# Designing a minibinder for an HTH GntR-type domain

The target is an HTH gntR-type domain-containing protein from Candidatus Aerophobetes bacterium Ae_b3b.

Target sequence: MNFEGIDKISPVPYYYQLEQLLRERVENGEWKPGDILPSEAELCSTFRVSRTVVRQALNKLCQDGIVYKEKGRGTFVAKPKLQEKFIQRTYGFY

Starting binder sequence: GVERLIEAFYEVAEEEGLEEFREAAEEAERRLREEPEREAKLWLFINFYMAFYRLYYLVRREGREFSERVLELKEMLEAAWREWRREQ

Backbone model:
Amino acid sequence: MNFEGIDKISPVPYYYQLEQLLRERVENGEWKPGDILPSEAELCSTFRVSRTVVRQALNKLCQDGIVYKEKGRGTFVAKPKLQEKFIQRTYGFY
Amino acid sequence: GVERLIEAFYEVAEEEGLEEFREAAEEAERRLREEPEREAKLWLFINFYMAFYRLYYLVRREGREFSERVLELKEMLEAAWREWRREQ
């Protein structure tokens, strides 16, 4: 298994592998809330995957609230959803 | 065969407290009962690999590495995937 890049031998689809790689960079703090991600073209070049694969991975990260898109500006790291849920739950239990 | 791999996933899941490994093994057994063998085995490999990806990032965030048992299971999975893929 290759955990640092796309493993072309793996049975797992490329978009899922890319999703995990990008999610890890957010979750390990390499990319912080508000940071801009590499462009779609940069991600295609870095990981040697199609634009469709990159879009699928980014769309999933958006659906999960990990990143958000700003039209004309790019894709950015969102605030941690767990921290927001925790604060909301703590307030609601009082 | 995949039966040994499923058993190994159950063993490592129990020994290491890896709920996702146990869940992947249970799903593999369910698919093998309910779906054509070829498709069920493909999903088995997909789900076992996905469980390893999620575990890797979890242990990395904790500043840890795979245990010897997890590494042995990883090698067993990789060998089984290569064998099955070659037969297709």
């Amino acid at each position: 298994m290759n955990f640092e890049g796309i493993d072309k031998i793996s049975p797992v689809p490329y978009y899922y592998q890319l999703e995990q790689l990008l999610r890890e960079r957010v979750e390990n703090g390499e990319w912080k809330p508000g940071d801009i991600l590499p462009s779609e073209a940069e991600l295609c070049s870095t990981f040697r995957v199609s634009r469709t694969v990159v879009r699928q991975a980014l769309n999933k990260l958006c659906q999960d609230g990990i990143v958000y898109k700003e039209k004309g500006r790019g894709t950015f790291v969102a605030k941690p959803k767990l921290q927001e849920k925790f604060i909301q739950r703590t307030y609601g239990f009082y | 065969g995949v039966e040994r791999l499923i058993e190994a996933f159950y063993e490592v899941a129990e020994e290491e407290g890896l709920e996702e490994f146990r869940e992947a093994a249970e799903e593999a057994e369910r698919r093998l009962r309910e779906e054509p063998e070829r498709e069920a085995k493909l999903w088995l490999f997909i789900n076992f690999y996905m469980a390893f990806y999620r575990l890797y990032y979890l242990v990395r965030r904790e500043g840890r590495e795979f245990s010897e048992r997890v590494l042995e299971l990883k090698e067993m999975l990789e060998a089984a995937w290569r064998e099955w893929r070659r037969e297709q």

All structures and binding changes described here are computed predictions, with none measured in an experiment.

1. In the starting design, the first baseline, binder Tyr56 touches target Phe3 and hydrogen-bonds to Glu4, while binder Glu78 contacts target Met1 and hydrogen-bonds to its backbone. What do Y56R and E78K do together? Predicted affinity decreases. Arg56 forms a salt bridge with target Glu24, but both original hydrogen bonds disappear and the binder shifts. Neither substitution can be blamed individually.

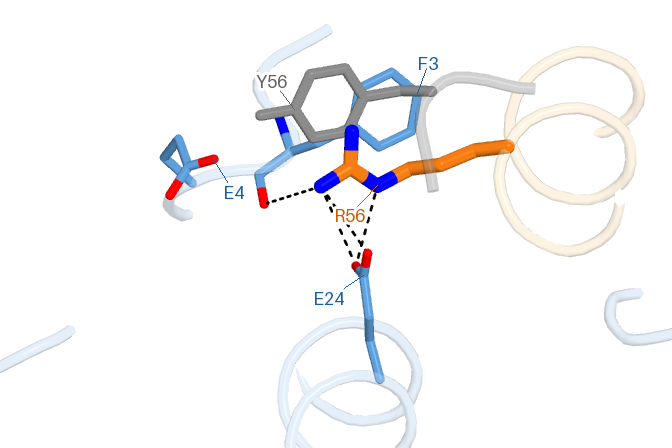
Y56R near target Phe3, Glu4 and Glu24, with the old side chain gray, the new one orange and target residues blue. These views use one predicted model apiece and draw its polar contacts as dashes; some don't hold up in repeat predictions, and the text doesn't count them.

2. Binder Phe52, in helix 3, rests against target Met1. How does F52W fare? It is predicted to weaken binding greatly. Trp52 touches target Phe3 instead, binder Tyr49 and Tyr53 lose Met1, and Tyr53 loses its hydrogen bond to target Ser10. The larger ring probably disturbs the fit around Met1.

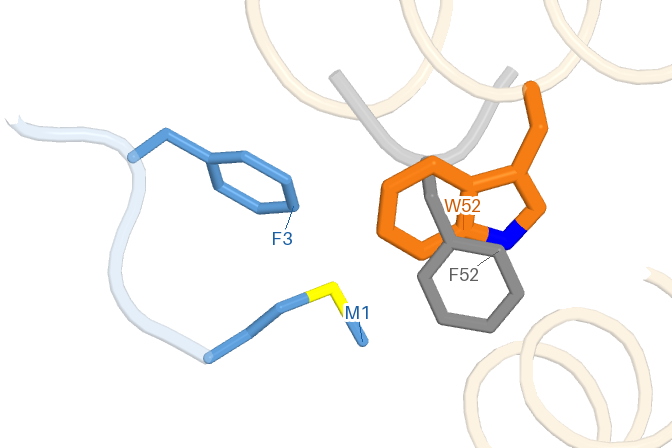
F52W beside target Met1 and Phe3.

3. Earlier in helix 3, binder Phe45 lies against target Pro11. What follows from F45N? The substitution is expected to hurt badly, and the model cannot place the binder reliably. Aromatic rings stack well on proline, and a small polar amide may be a poor replacement for that surface.

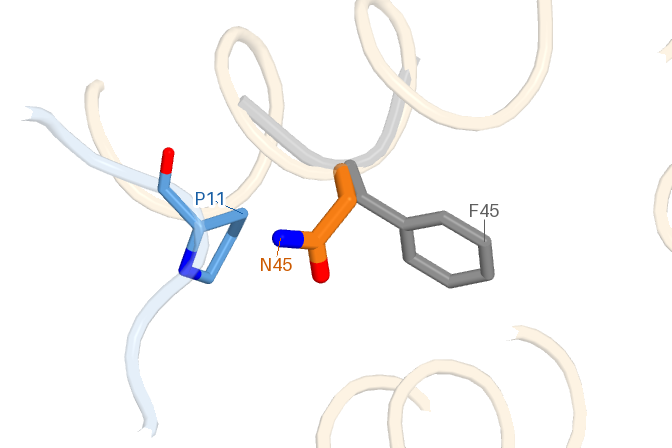
F45N overlaid on the baseline pose, with target Pro11.

4. Binder Arg61 forms salt bridges with target Glu24 and Glu27. What is the effect of R61Y? It is predicted to be harmful. Tyr61 finds no lasting partner, and binder Tyr53 loses touch with target Val12. This acidic stretch of target helix appears to suit a positive charge better than a neutral ring.

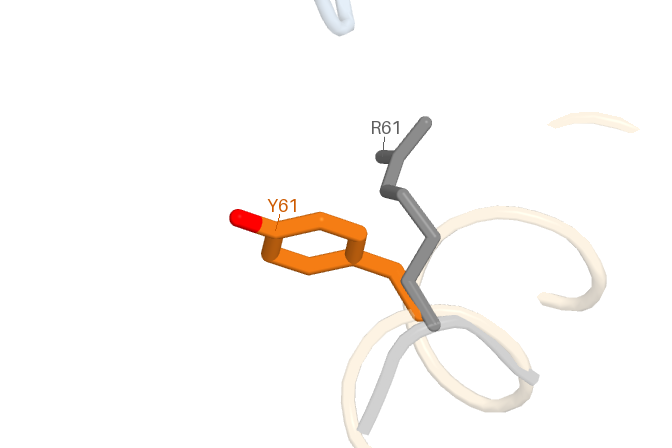
R61Y with the old binder overlaid on the new pose and no target residue close enough to draw.

5. From the loop after helix 3, binder Phe66 reaches target Phe3. What happens with F66P? Predicted affinity decreases sharply. Pro66 makes no stable contact, the binder moves, and its Tyr57 and Arg61 both lose target Glu24. Removing the aromatic contact and constraining the loop could each contribute.

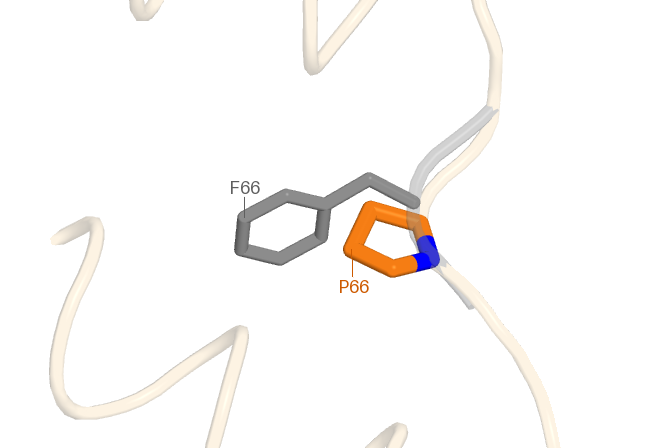
F66P with the old binder overlaid on the new pose and no target residue within drawing range.

6. Binder Tyr49 spans target Met1, Ser10, Pro11 and Val12, and Glu78 in helix 4 holds the Met1 backbone. How does a candidate with Y49Q and E78F compare? The pair is predicted to be very harmful, and no dependable binding arrangement emerges. Losing a broad ring and a hydrogen-bond acceptor may undermine the grip on Met1, though their effects cannot be separated.

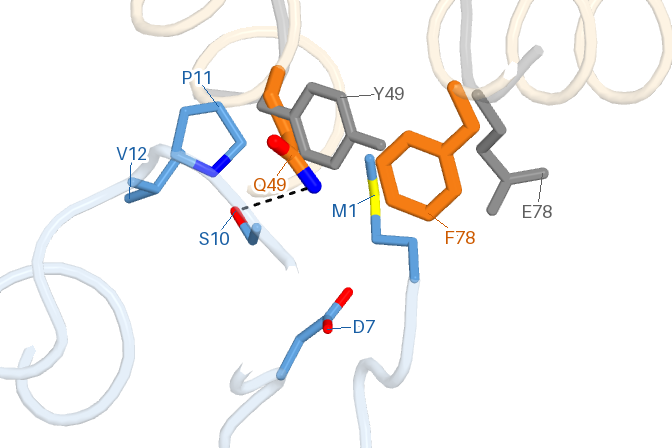
Y49Q and E78F with target Met1, Asp7, Ser10, Pro11 and Val12.

7. What if binder Tyr49, with its contacts to target Met1 and Ser10 through Val12, is changed alone, by Y49A? This is expected to hurt. Ala49 reaches only Pro11, binder Leu77 and Glu78 stop nestling against Met1, and the Tyr53 hydrogen bond moves from target Ser10 to Gln17. A methyl group seems too small to fill the space.

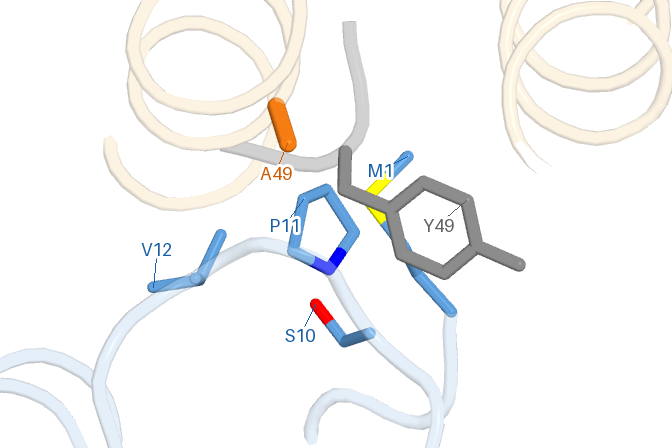
Y49A among target Met1, Ser10, Pro11 and Val12.

8. Binder Tyr56 sets its ring against target Phe3 and hydrogen-bonds to Glu4. What does Y56F do? It is predicted to be harmless, with no clear gain, so the baseline stays. Phe56 keeps the Phe3 contact without the hydrogen bond, suggesting that the hydroxyl adds little.

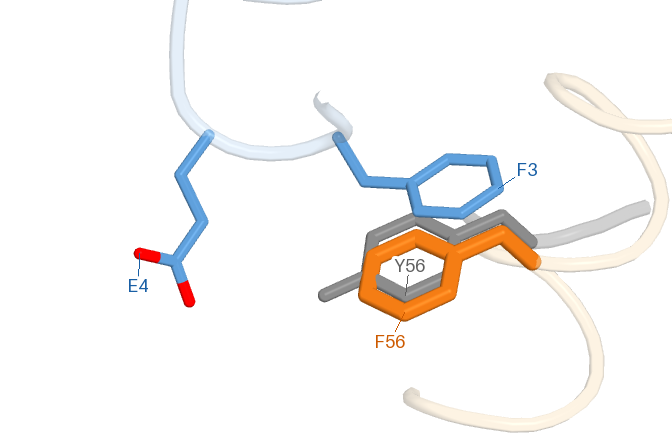
Y56F next to target Phe3 and Glu4.

9. Binder Tyr49 again covers target Met1, Ser10, Pro11 and Val12. How does Y49I perform? Predicted affinity decreases steeply. Ile49 retains all but Ser10, yet binder Phe45 leaves Pro11, and Tyr53 loses Met1 and its bond to Ser10. Since alanine also falls short, the site probably favors tyrosine's long, flat shape, and isoleucine's branching may crowd its neighbors.

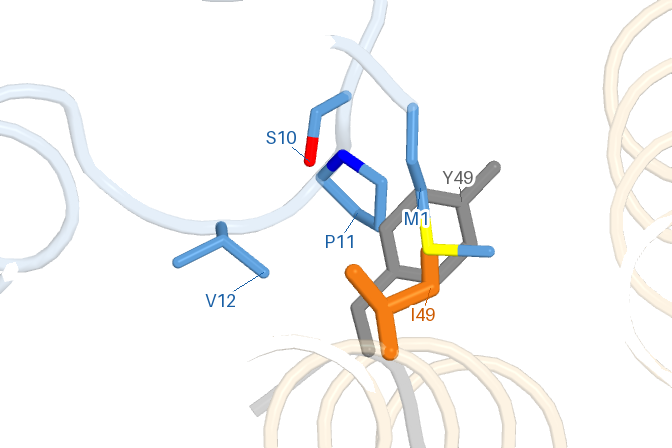
Y49I with target Met1, Ser10, Pro11 and Val12.

10. Binder Tyr57 hydrogen-bonds to the backbone of target Phe3 and lies along Gln20 and Glu24. What comes of Y57F? Predicted affinity is essentially unchanged, and the baseline is kept. Phe57 still touches Gln20 and Glu24, while binder Tyr53 gains a hydrogen bond to target Gln17. The bond to Phe3 appears dispensable.

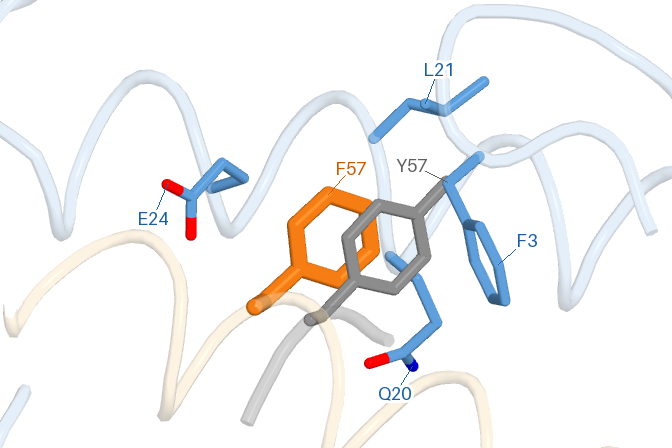
Y57F near target Phe3, Gln20, Leu21 and Glu24.

11. Binder Phe52 meets target Met1, and binder Tyr56 meets Phe3 and Glu4. What is the result of F52V with Y56V? Together they are predicted to weaken binding severely. The valines still reach Met1 and Phe3, respectively, but the binder shifts and its Phe45 comes off target Pro11. Short side chains may support this patch less well than rings, although neither substitution is isolated.

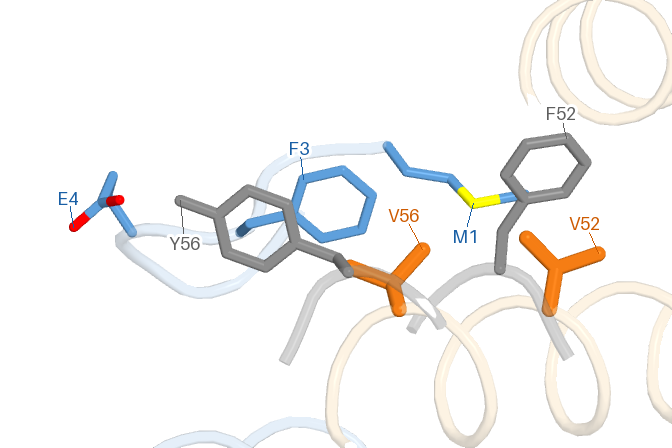
F52V and Y56V beside target Met1, Phe3 and Glu4.

12. Binder Tyr57 contacts target Gln20, Glu24 and the Phe3 backbone. Where does Y57R lead? It is predicted to strengthen binding, and this candidate becomes the baseline. Arg57 hydrogen-bonds to Gln20 and forms a salt bridge with target Glu27, despite lying near the like-charged Arg23. Binder Arg61 loses its bridge to Glu24. The new polar contacts may help, as may simply removing the ring.

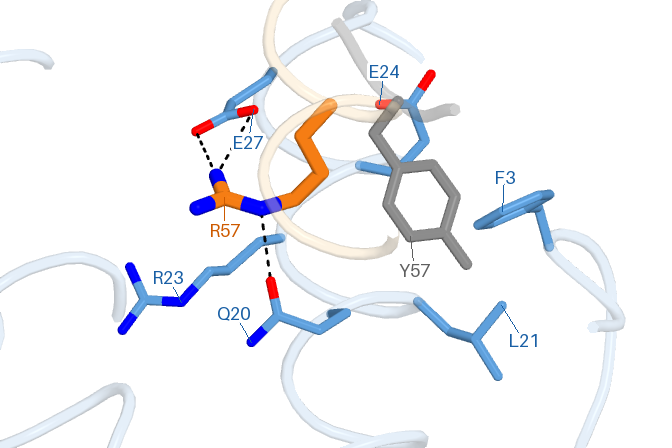
Y57R with target Phe3, Gln20, Leu21, Arg23, Glu24 and Glu27.

13. Binder Arg57 now engages target Gln20, Arg23 and Glu27, while the binder's own Glu27, in helix 2, has no stable target contact. What do E27K and R57E bring? The combination is expected to hurt. Lys27 makes no lasting contact, Glu57 sits against target Glu24, and binder Met50, Tyr53 and Arg54 lose target Tyr16. Repulsion between the glutamates is a plausible cause, though not tested alone.

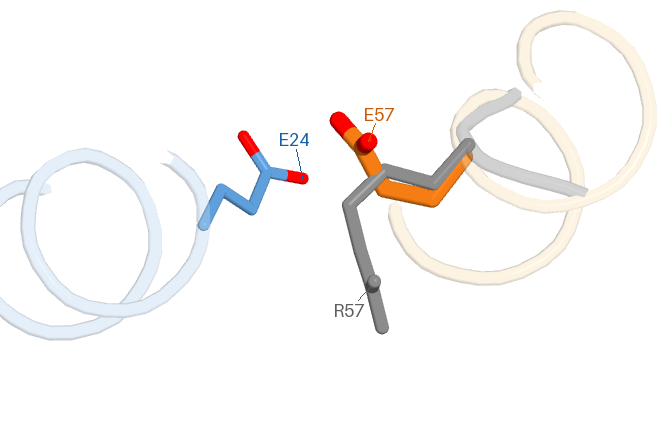
R57E by target Glu24, with the old binder overlaid on the new pose.

14. Binder Asn47 lies in helix 3 without a consistent target partner. What does N47Q change? It is predicted to be harmless but no improvement, so the baseline holds. Gln47 finds no consistent partner either, which probably explains why a slightly longer amide matters so little.

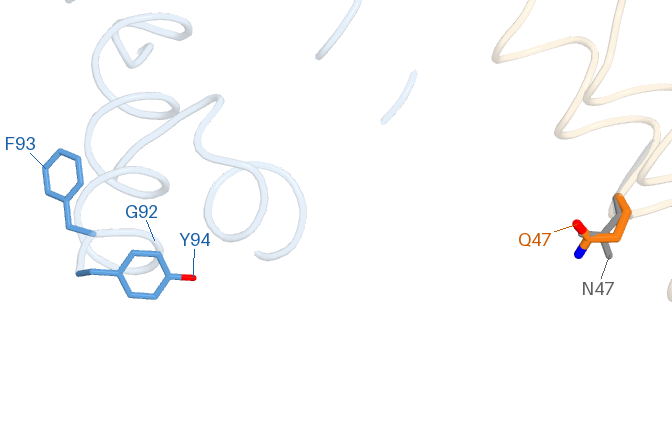
N47Q with target Gly92, Phe93 and Tyr94.

15. Binder Met50 touches target Val12 and Tyr16, whereas binder Ala24 in helix 2 has no persistent contact. How do A24S and M50F fare? Predicted affinity decreases. Ser24 gains no partner and Phe50 keeps those of methionine, but binder Arg54 loses its hydrogen bond to Tyr16, and Tyr53 loses target Gln17. The rigid ring may displace its neighbors, though serine could also contribute.

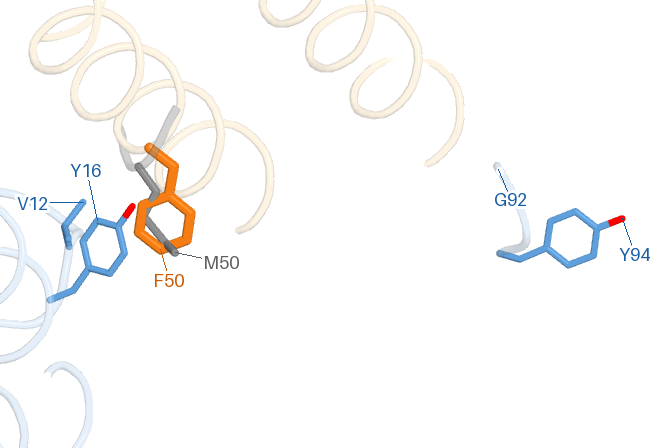
M50F near target Val12, Tyr16, Gly92 and Tyr94.

16. Binder Phe45 still rests on target Pro11. What is the consequence of F45H? No real change in affinity is predicted, and the baseline remains. His45 only grazes Pro11. The contrast with asparagine, tried on the earlier baseline, hints that a ring matters here, although this faint contact does not fully explain the difference.

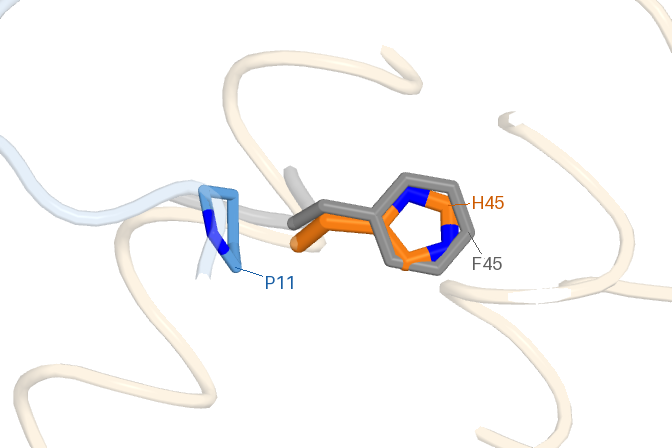
F45H beside target Pro11.

17. Binder Phe52 touches target Met1, and binder Ala24 has no regular partner. What happens with A24Q and F52K? They are predicted to be highly harmful, leaving the binder's placement uncertain. A charged lysine probably suits the nonpolar Met1 side chain poorly, in keeping with the other losses when Phe52 is replaced, but Gln24 may share responsibility.

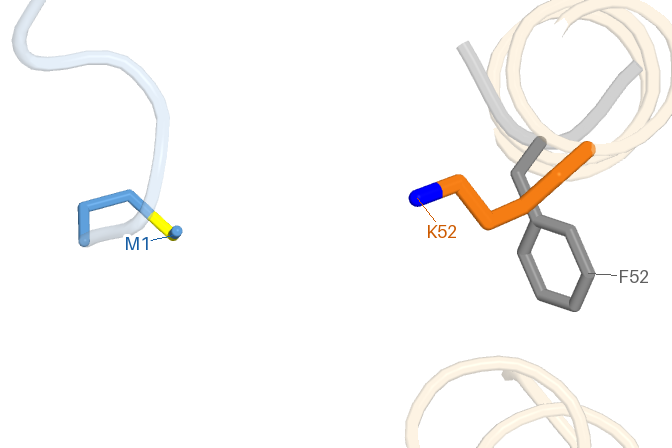
F52K next to target Met1.

18. Binder Arg57 contacts target Gln20, Arg23 and Glu27, and binder Ala79 in helix 4 has no steady partner. What do R57G and A79R yield? The pair is predicted to be helpful, and this candidate becomes the baseline. Gly57 just brushes target Glu24, and Arg79 has no stable contact. Elsewhere, binder Ile46 gains target Val12 and Tyr16, while Tyr53 trades Tyr16 for Met1. Less bulk at 57 may let the helix settle closer, but neither substitution can be credited alone.

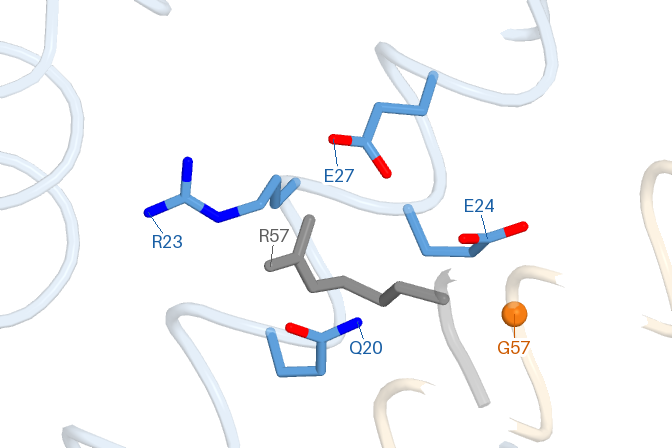
R57G with target Gln20, Arg23, Glu24 and Glu27.

19. Binder Phe66 lies against target Phe3, and binder Glu78 hydrogen-bonds to the Met1 backbone. How do F66M and E78D compare with the baseline? They are predicted to weaken binding greatly. Met66 keeps Phe3, but Asp78 leaves Met1 and sits by target Ile9 and the like-charged Asp7. The binder shifts, losing the contacts of its Phe45 with Pro11 and its Ile46 with Val12 and Tyr16. Aspartate may be too short for the backbone bond, though Met66 could also be involved.

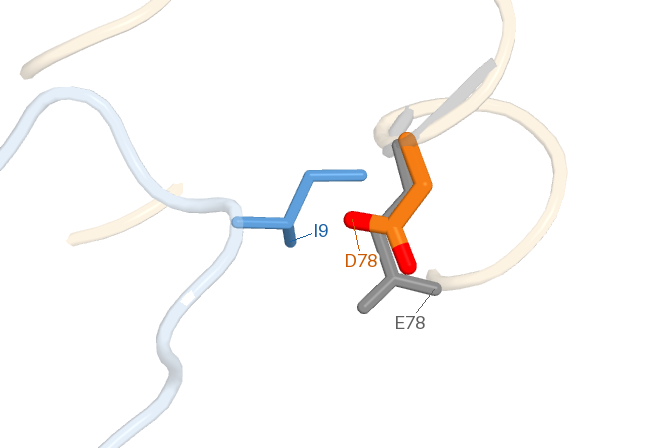
E78D by target Ile9, with the old binder overlaid on the new pose.

The best design overall is candidate 18, which differs from the start by Y57G and A79R. Its predicted affinity is much higher than the starting design's, and its interface is modelled with confidence.

Final binder sequence: GVERLIEAFYEVAEEEGLEEFREAAEEAERRLREEPEREAKLWLFINFYMAFYRLYGLVRREGREFSERVLELKEMLERAWREWRREQ

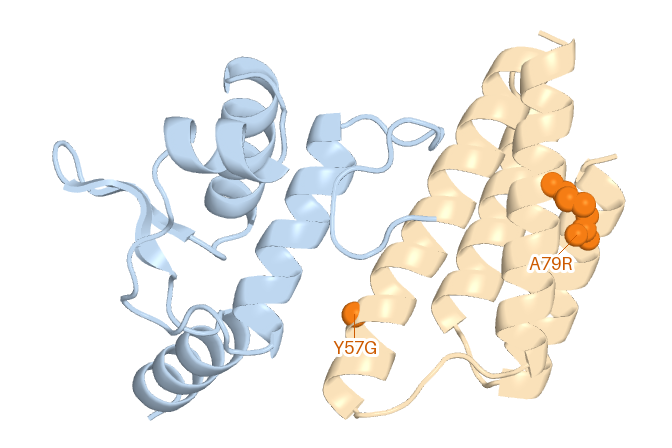
The final complex, with the target pale blue, the binder pale orange and side chains that differ from the start as orange spheres.

The predictions favor a binder that wraps target Met1, Phe3 and Ser10 through Val12 in large, mostly aromatic side chains. In helix 3, that means tyrosine at 49, phenylalanine at 52, phenylalanine or histidine at 45, and tyrosine or phenylalanine at 56. Binder Phe66 adds a ring against Phe3, and Glu78 reaches the Met1 backbone, although Glu78 is only ever replaced alongside another residue. Binder Tyr53, Lys74, Leu77 and Trp81 complete this surface without being tested directly.

Along the target's helix, the predictions favor Arg61 opposite target Glu24 and Glu27, with binder Ile46, Met50 and Arg54 around target Tyr16. Binder position 57 needs no ring: arginine does well, and glycine combined with Arg79 does better still. The changes to avoid are shrinking or branching residue 49, enlarging 52, placing asparagine at 45 or proline at 66, and swapping the charge at 61 for a ring. On the weaker evidence of paired substitutions, the predictions also disfavor valine or lysine at 52, an acid at 57 and phenylalanine at 50.